User: The target is a carrier domain-containing protein from Chromobacterium, possibly just one domain of it: MTNEKTISTTPPQAGGAPQAKAANPRQWLHGRLRQLLAEDGELNPTENLMYYGLDSLRLMTLAAELNARGIPVRTEELSRSPTLADWEALLDARQADA

The starting design is a 70-residue minibinder: VSEEEEETSGLSKEEKIKLLIKYAEENEKVAEELKEARKRGEPLSPEAKRRVEELAEKKFVLAFEILRMQ

Computed backbone of the complex, before any changes:
């Protein structure tokens, strides 16, 4: 009966990767939106996010956060077609040559 | 008559900020109605959807006007 030797608990691969920062702004956006909208389920990528409870002020906050992460977007661009699919396309376009 | 005239006609910066907050409070109530209907699996009211879109536009216009008054 070996006990007290339960020391192998930390998976060094899953939590220790040092390159999570610039890896995927799409994943950051998905997580941020679920957080802001208090949604645990999948977001319909073509539905207006304002019908999920996103408002203009949170949208302005998201634009500022994206800019701080090096993705230049304006609030007007996010508000013109406020869907996850269109925002992902916008993020891809602003990252591809940056 | 211009819809924007109501929001920008001679209001001070402080009055515009109060109006922005009023629209934000109304938007939260309408968006909560949509969220509750979605959770119940009910159809989303077309009137509530339109109102959310209208409020978003009013808030954007007002927010940009306030920023220019700095």
């Amino acid at each position: 009966m070996t006990n007290e030797k339960t020391i192998s608990t930390t998976p060094p691969q899953a939590g220790g990767a040092p390159q999570a920062k610039a890896a995927n702004p799409r994943q950051w956006l998905h997580g941020r939106l679920r957080q802001l909208l208090a949604e645990d389920g999948e977001l319909n990528p073509t539905e207006n996010l304002m019908y999920y409870g996103l408002d203009s002020l949170r949208l302005m906050t998201l634009a500022a956060e994206l800019n701080a992460r090096g993705i230049p977007v304006r609030t007007e661009e996010l508000s013109r077609s406020p869907t996850l699919a269109d925002w992902e396309a916008l993020l891809d376009a602003r990252q591809a040559d940056a | 008559v211009s819809e924007e005239e109501e929001e920008t006609s001679g209001l001070s910066k402080e009055e515009k900020i109060k109006l922005l907050i009023k629209y934000a409070e109304e938007n939260e109530k309408v968006a909560e109605e949509l969220k509750e209907a979605r959770k119940r699996g009910e159809p989303l009211s077309p009137e509530a959807k339109r109102r959310v879109e209208e409020l978003a536009e009013k808030k954007f216009v007002l927010a940009f006007e306030i920023l220019r008054m700095q």

How does it sit on the target?

Expert: The model cannot place it with confidence, so none of its residues has a dependable partner on the target. All structures and outcomes here are computed predictions, plausible but never checked by experiment. Each candidate is compared with the parent, the best design so far.

User: What does R38D do in the binder's second helix?

Expert: Arg38 has no established contact to begin with. Swapping its long, positive side chain for a short, negative one is predicted to be damaging, and the binder remains unplaced.

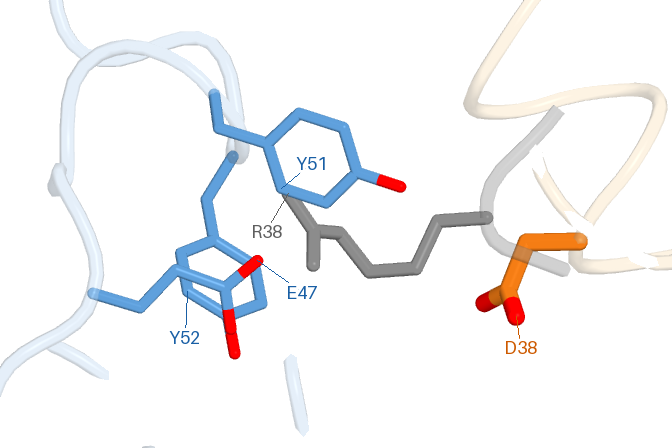
R38D near the target's Glu47, Tyr51 and Tyr52, with the old side chain gray, the new one orange and target residues blue. Here and below, any dashes link polar atoms that lie close in one sampled model; the description keeps to bonds found in a majority of the models.

User: What about R38Q/E53R?

Expert: This neutralizes Arg38 and reverses the charge of Glu53 in the third helix, neither of which has a known partner. The candidate scores below the parent. Its position is still uncertain, and the two effects cannot be separated.

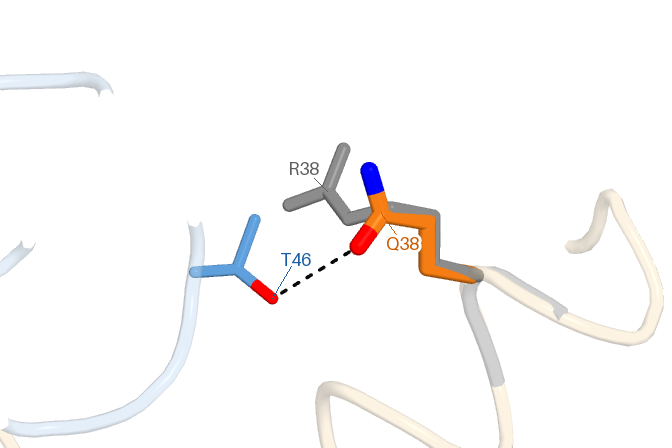
R38Q beside the target's Thr46, with the old binder overlaid on the new pose.

User: And A56V?

Expert: Ala56, in the third helix, has no reliable contacts. With valine, predicted affinity falls. Branched valine suits helices less well than alanine, but there is no settled interface to confirm that as the cause.

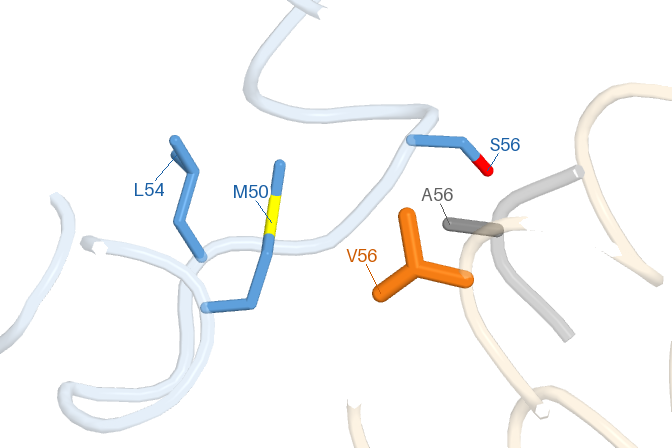
A56V with the target's Met50, Leu54 and Ser56.

User: How does F60G/F64L fare?

Expert: It removes two aromatic rings, their partners unknown, from one face of the third helix. The pair is predicted to weaken binding, and the docking stays doubtful. Lost hydrophobic surface or glycine's tendency to loosen helices could contribute.

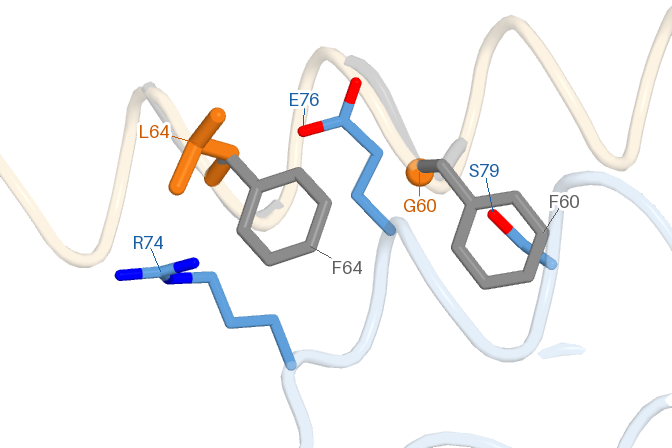
F60G/F64L near the target's Arg74, Glu76 and Ser79, with the old binder overlaid on the new pose.

User: What happens with L34I?

Expert: Leu34, in the second helix, cannot yet be assigned a contact. Isoleucine keeps its size and moves the branch toward the backbone, and is predicted to bind worse. No trustworthy arrangement emerges to explain why.

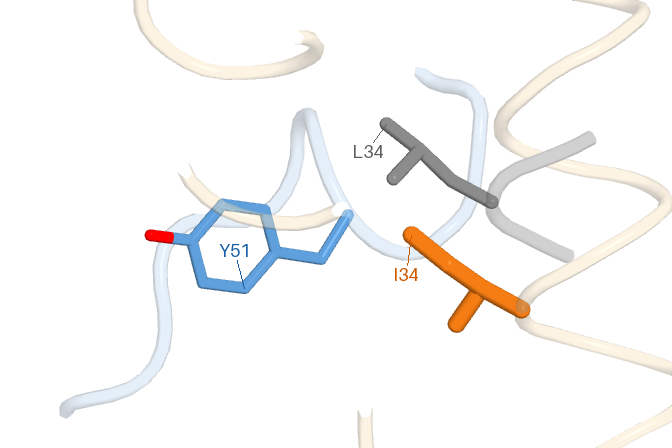
L34I beside the target's Tyr51.

User: What of R38W/F60Y?

Expert: Arg38 becomes a bulky aromatic and Phe60 gains a hydroxyl, both without known partners. Together they are predicted to be damaging. The binder finds no definite seat, and neither change can be singled out.

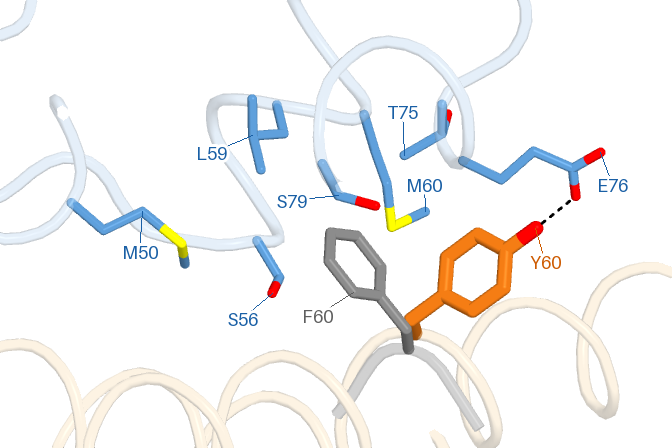
F60Y among the target's Met50, Ser56, Leu59, Met60, Thr75, Glu76 and Ser79.

User: And A24R?

Expert: Ala24, in the second helix, has no dependable target neighbor. A long, charged arginine there scores below the parent. With the placement unresolved, contacts offer no reason.

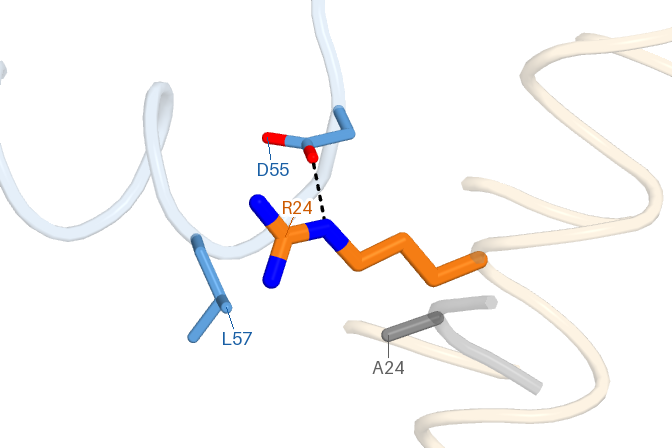
A24R near the target's Asp55 and Leu57.

User: How about K35Q/E53R?

Expert: Lys35 in the second helix loses its charge and Glu53 turns positive, with no contacts established for either. Predicted affinity falls, and the pose remains unreliable. Both candidates carrying E53R do worse, but neither isolates it.

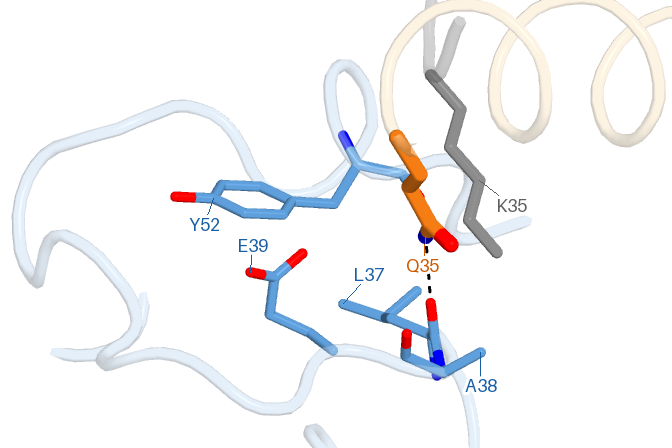
K35Q with the target's Leu37, Ala38, Glu39 and Tyr52.

User: What does K49L/A56L give?

Expert: It puts leucines at two third-helix positions whose partners are undetermined. The result is predicted to bind worse. Added hydrophobic surface does not anchor the binder here.

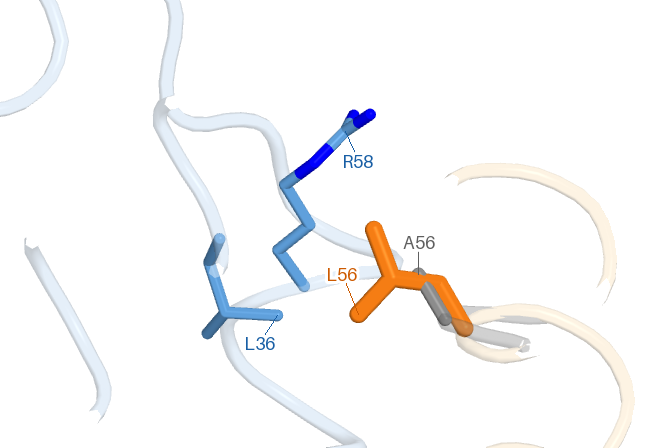
A56L near the target's Leu36 and Arg58, with the old binder overlaid on the new pose.

User: And E53A by itself?

Expert: This trims Glu53, still without an assigned partner, to a methyl group. That is predicted to weaken binding, for reasons the uncertain docking cannot reveal. The starting design remains the parent.

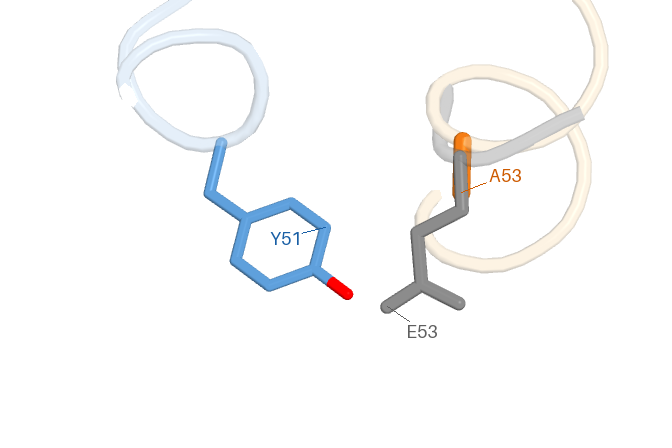
E53A beside the target's Tyr51, with the old binder overlaid on the new pose.

User: What about E7A/K59T?

Expert: Glu7 is in the first helix and Lys59 in the third, neither with a reliable contact. The pair is predicted to be advantageous and becomes the parent.

The binder now takes a defined position. Thr59 rests against the target's Asp55 and forms hydrogen bonds with its Ser56, involving both side-chain and backbone atoms. A short hydroxyl-bearing residue plausibly fits this polar spot better than a long, flexible lysine. Ala7 makes no lasting contact, so Thr59 is the likelier cause, although neither change is tested alone.

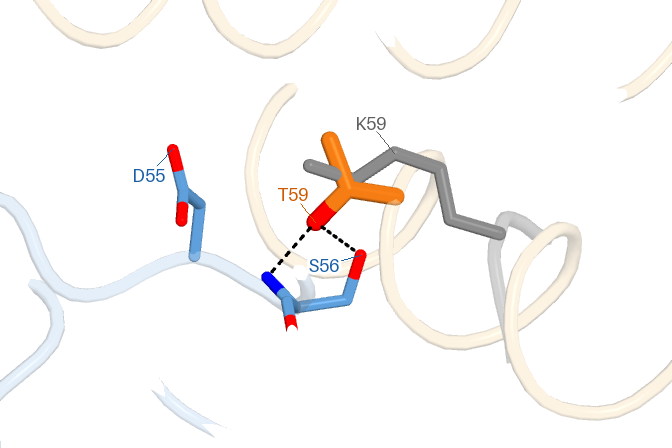
K59T with the target's Asp55 and Ser56.

User: On that parent, what does V52M do?

Expert: Val52, in the third helix, lies against the target's Tyr51. With methionine the candidate scores below the parent, and its placement becomes uncertain again. Compact valine may fit the ring in a way that a longer, more mobile side chain cannot.

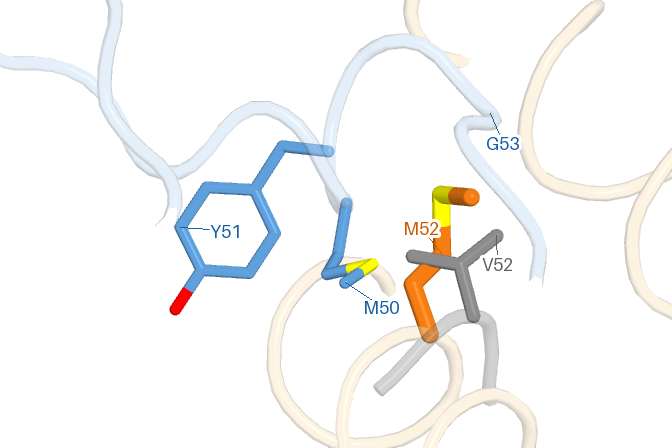
V52M with the target's Met50, Tyr51 and Gly53.

User: And R38W on its own?

Expert: In this parent, Arg38 forms a salt bridge with the target's Glu47, hydrogen-bonds to the backbone of its Tyr51 and leans on its Tyr52. Tryptophan is predicted to be severely damaging, and the defined pose is lost.

Arginine combines reach, positive charge and several hydrogen-bond donors, whereas a rigid, neutral indole probably cannot serve all three partners. The aspartate and glutamine tried earlier also lack that charge, though their parent had no settled pose.

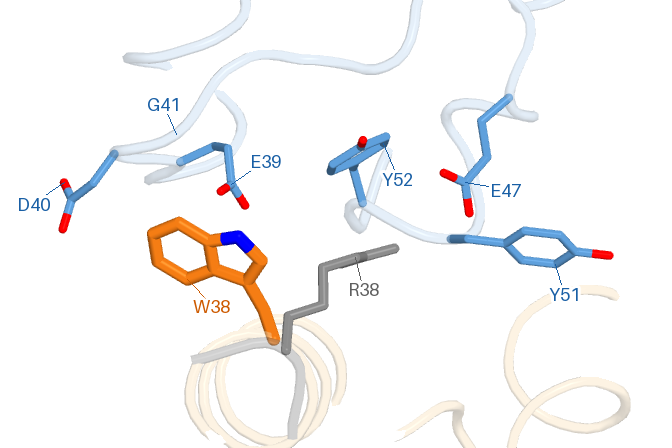
R38W near the target's Glu39, Asp40, Gly41, Glu47, Tyr51 and Tyr52, with the variant overlaid on the earlier design's pose.

User: What happens with N27K/E28Y?

Expert: Both lie in the second helix. Asn27 only grazes the target's Gly53, Leu54 and Asp55, while Glu28 forms a salt bridge with its Arg58. Predicted affinity falls sharply, and the model no longer settles on a position. Tyrosine cannot keep the salt bridge, which may explain the drop, but the lysine could share the blame.

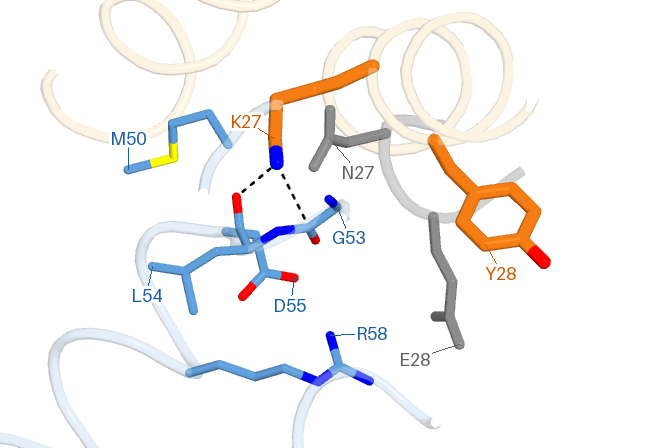
N27K/E28Y with the target's Met50, Gly53, Leu54, Asp55 and Arg58.

User: How does F60L fare?

Expert: Phe60 lies against the target's Met50, Leu54, Asp55, Ser56, Leu59 and Ser79. Leucine is predicted to strengthen binding, and is carried forward with E7A/K59T.

Leu60 meets the target's Met60 and Thr75 instead, and other contacts shift too. The binder's Leu44 reaches the target's Tyr51, and its Ala56 gains a backbone hydrogen bond to the target's Ser56. Thr59 loses its backbone-mediated bonds to that serine but gains contact with the target's Leu57. A smaller side chain that is still hydrophobic may let the helix seat better. The earlier glycine and tyrosine came with other changes on an unplaced parent, so they say little about the ideal size.

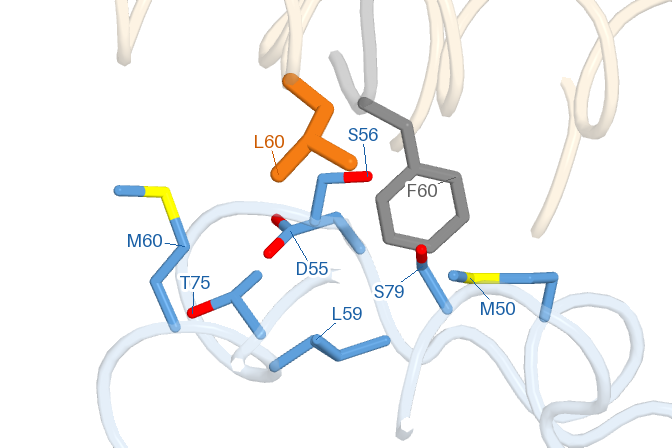
F60L among the target's Met50, Asp55, Ser56, Leu59, Met60, Thr75 and Ser79.

User: And N27F?

Expert: In this parent, Asn27 just brushes the target's Leu54 and Asp55. The phenylalanine candidate is predicted to bind better and becomes the parent. Its ring lies across the target's Met50 and the loop of Gly53, Leu54 and Asp55, probably burying surface that the small, polar asparagine leaves exposed. Lysine is long too, but is charged and lacks a broad, flat face.

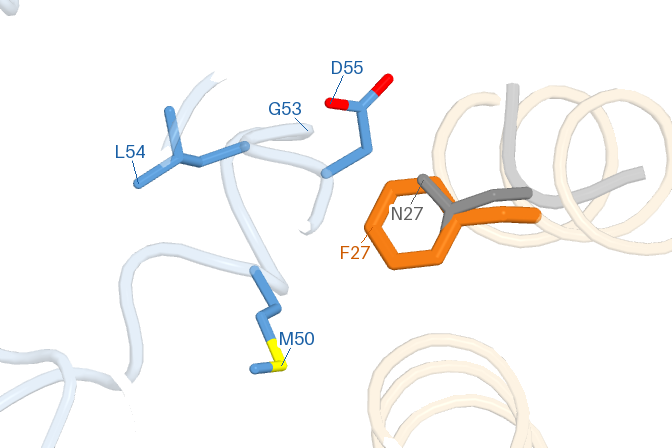
N27F with the target's Met50, Gly53, Leu54 and Asp55.

User: Which design comes out best overall?

Expert: The one carrying E7A/N27F/K59T/F60L, which scores far above the start and has a confidently modelled interface: VSEEEEATSGLSKEEKIKLLIKYAEEFEKVAEELKEARKRGEPLSPEAKRRVEELAEKTLVLAFEILRMQ

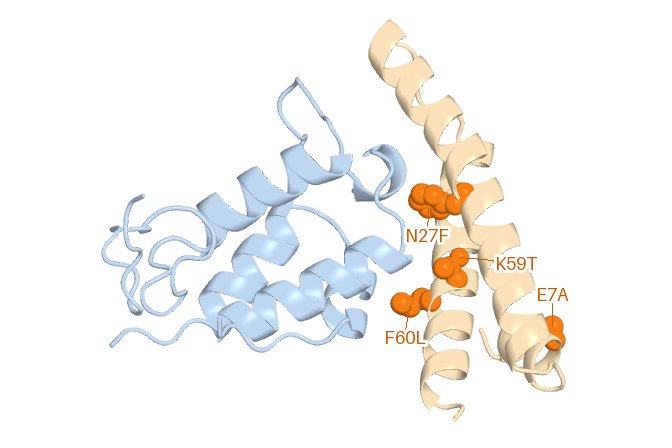
The whole final complex, with the target pale blue, the binder pale orange and side chains that differ from the start as orange spheres.

User: So what does this target want from a binder?

Expert: The predictions favor a binder whose second and third helices cover the target from Glu47 to Met60 and reach its Thr75. The target's Tyr51 is the hub, surrounded by the binder's Leu34, Leu44, Lys49, Val52 and Glu53, the last adding a hydrogen bond. Beside it, the binder's Arg38 supplies a long, positive side chain for the target's Glu47 and the Tyr51 backbone, and joins Lys35 against the target's Tyr52.

Around the target's Met50 and the following loop, the predictions favor an aromatic ring at binder position 27 and a small residue at 56. Near the target's Ser56 and Leu57, they favor a short side chain such as threonine at binder position 59. The binder's Leu60 and Ala63 offer modest hydrophobic side chains to the target's Met60, while its Phe64 covers the target's Thr75.

The clearest things to avoid are tryptophan in place of Arg38, methionine in place of Val52, and N27K/E28Y, which removes an acid paired with the target's Arg58 in that parent. Larger residues at binder position 56 and substitutions at 34 or 53 also look unfavorable, but that evidence is weaker because it comes from designs the model cannot place.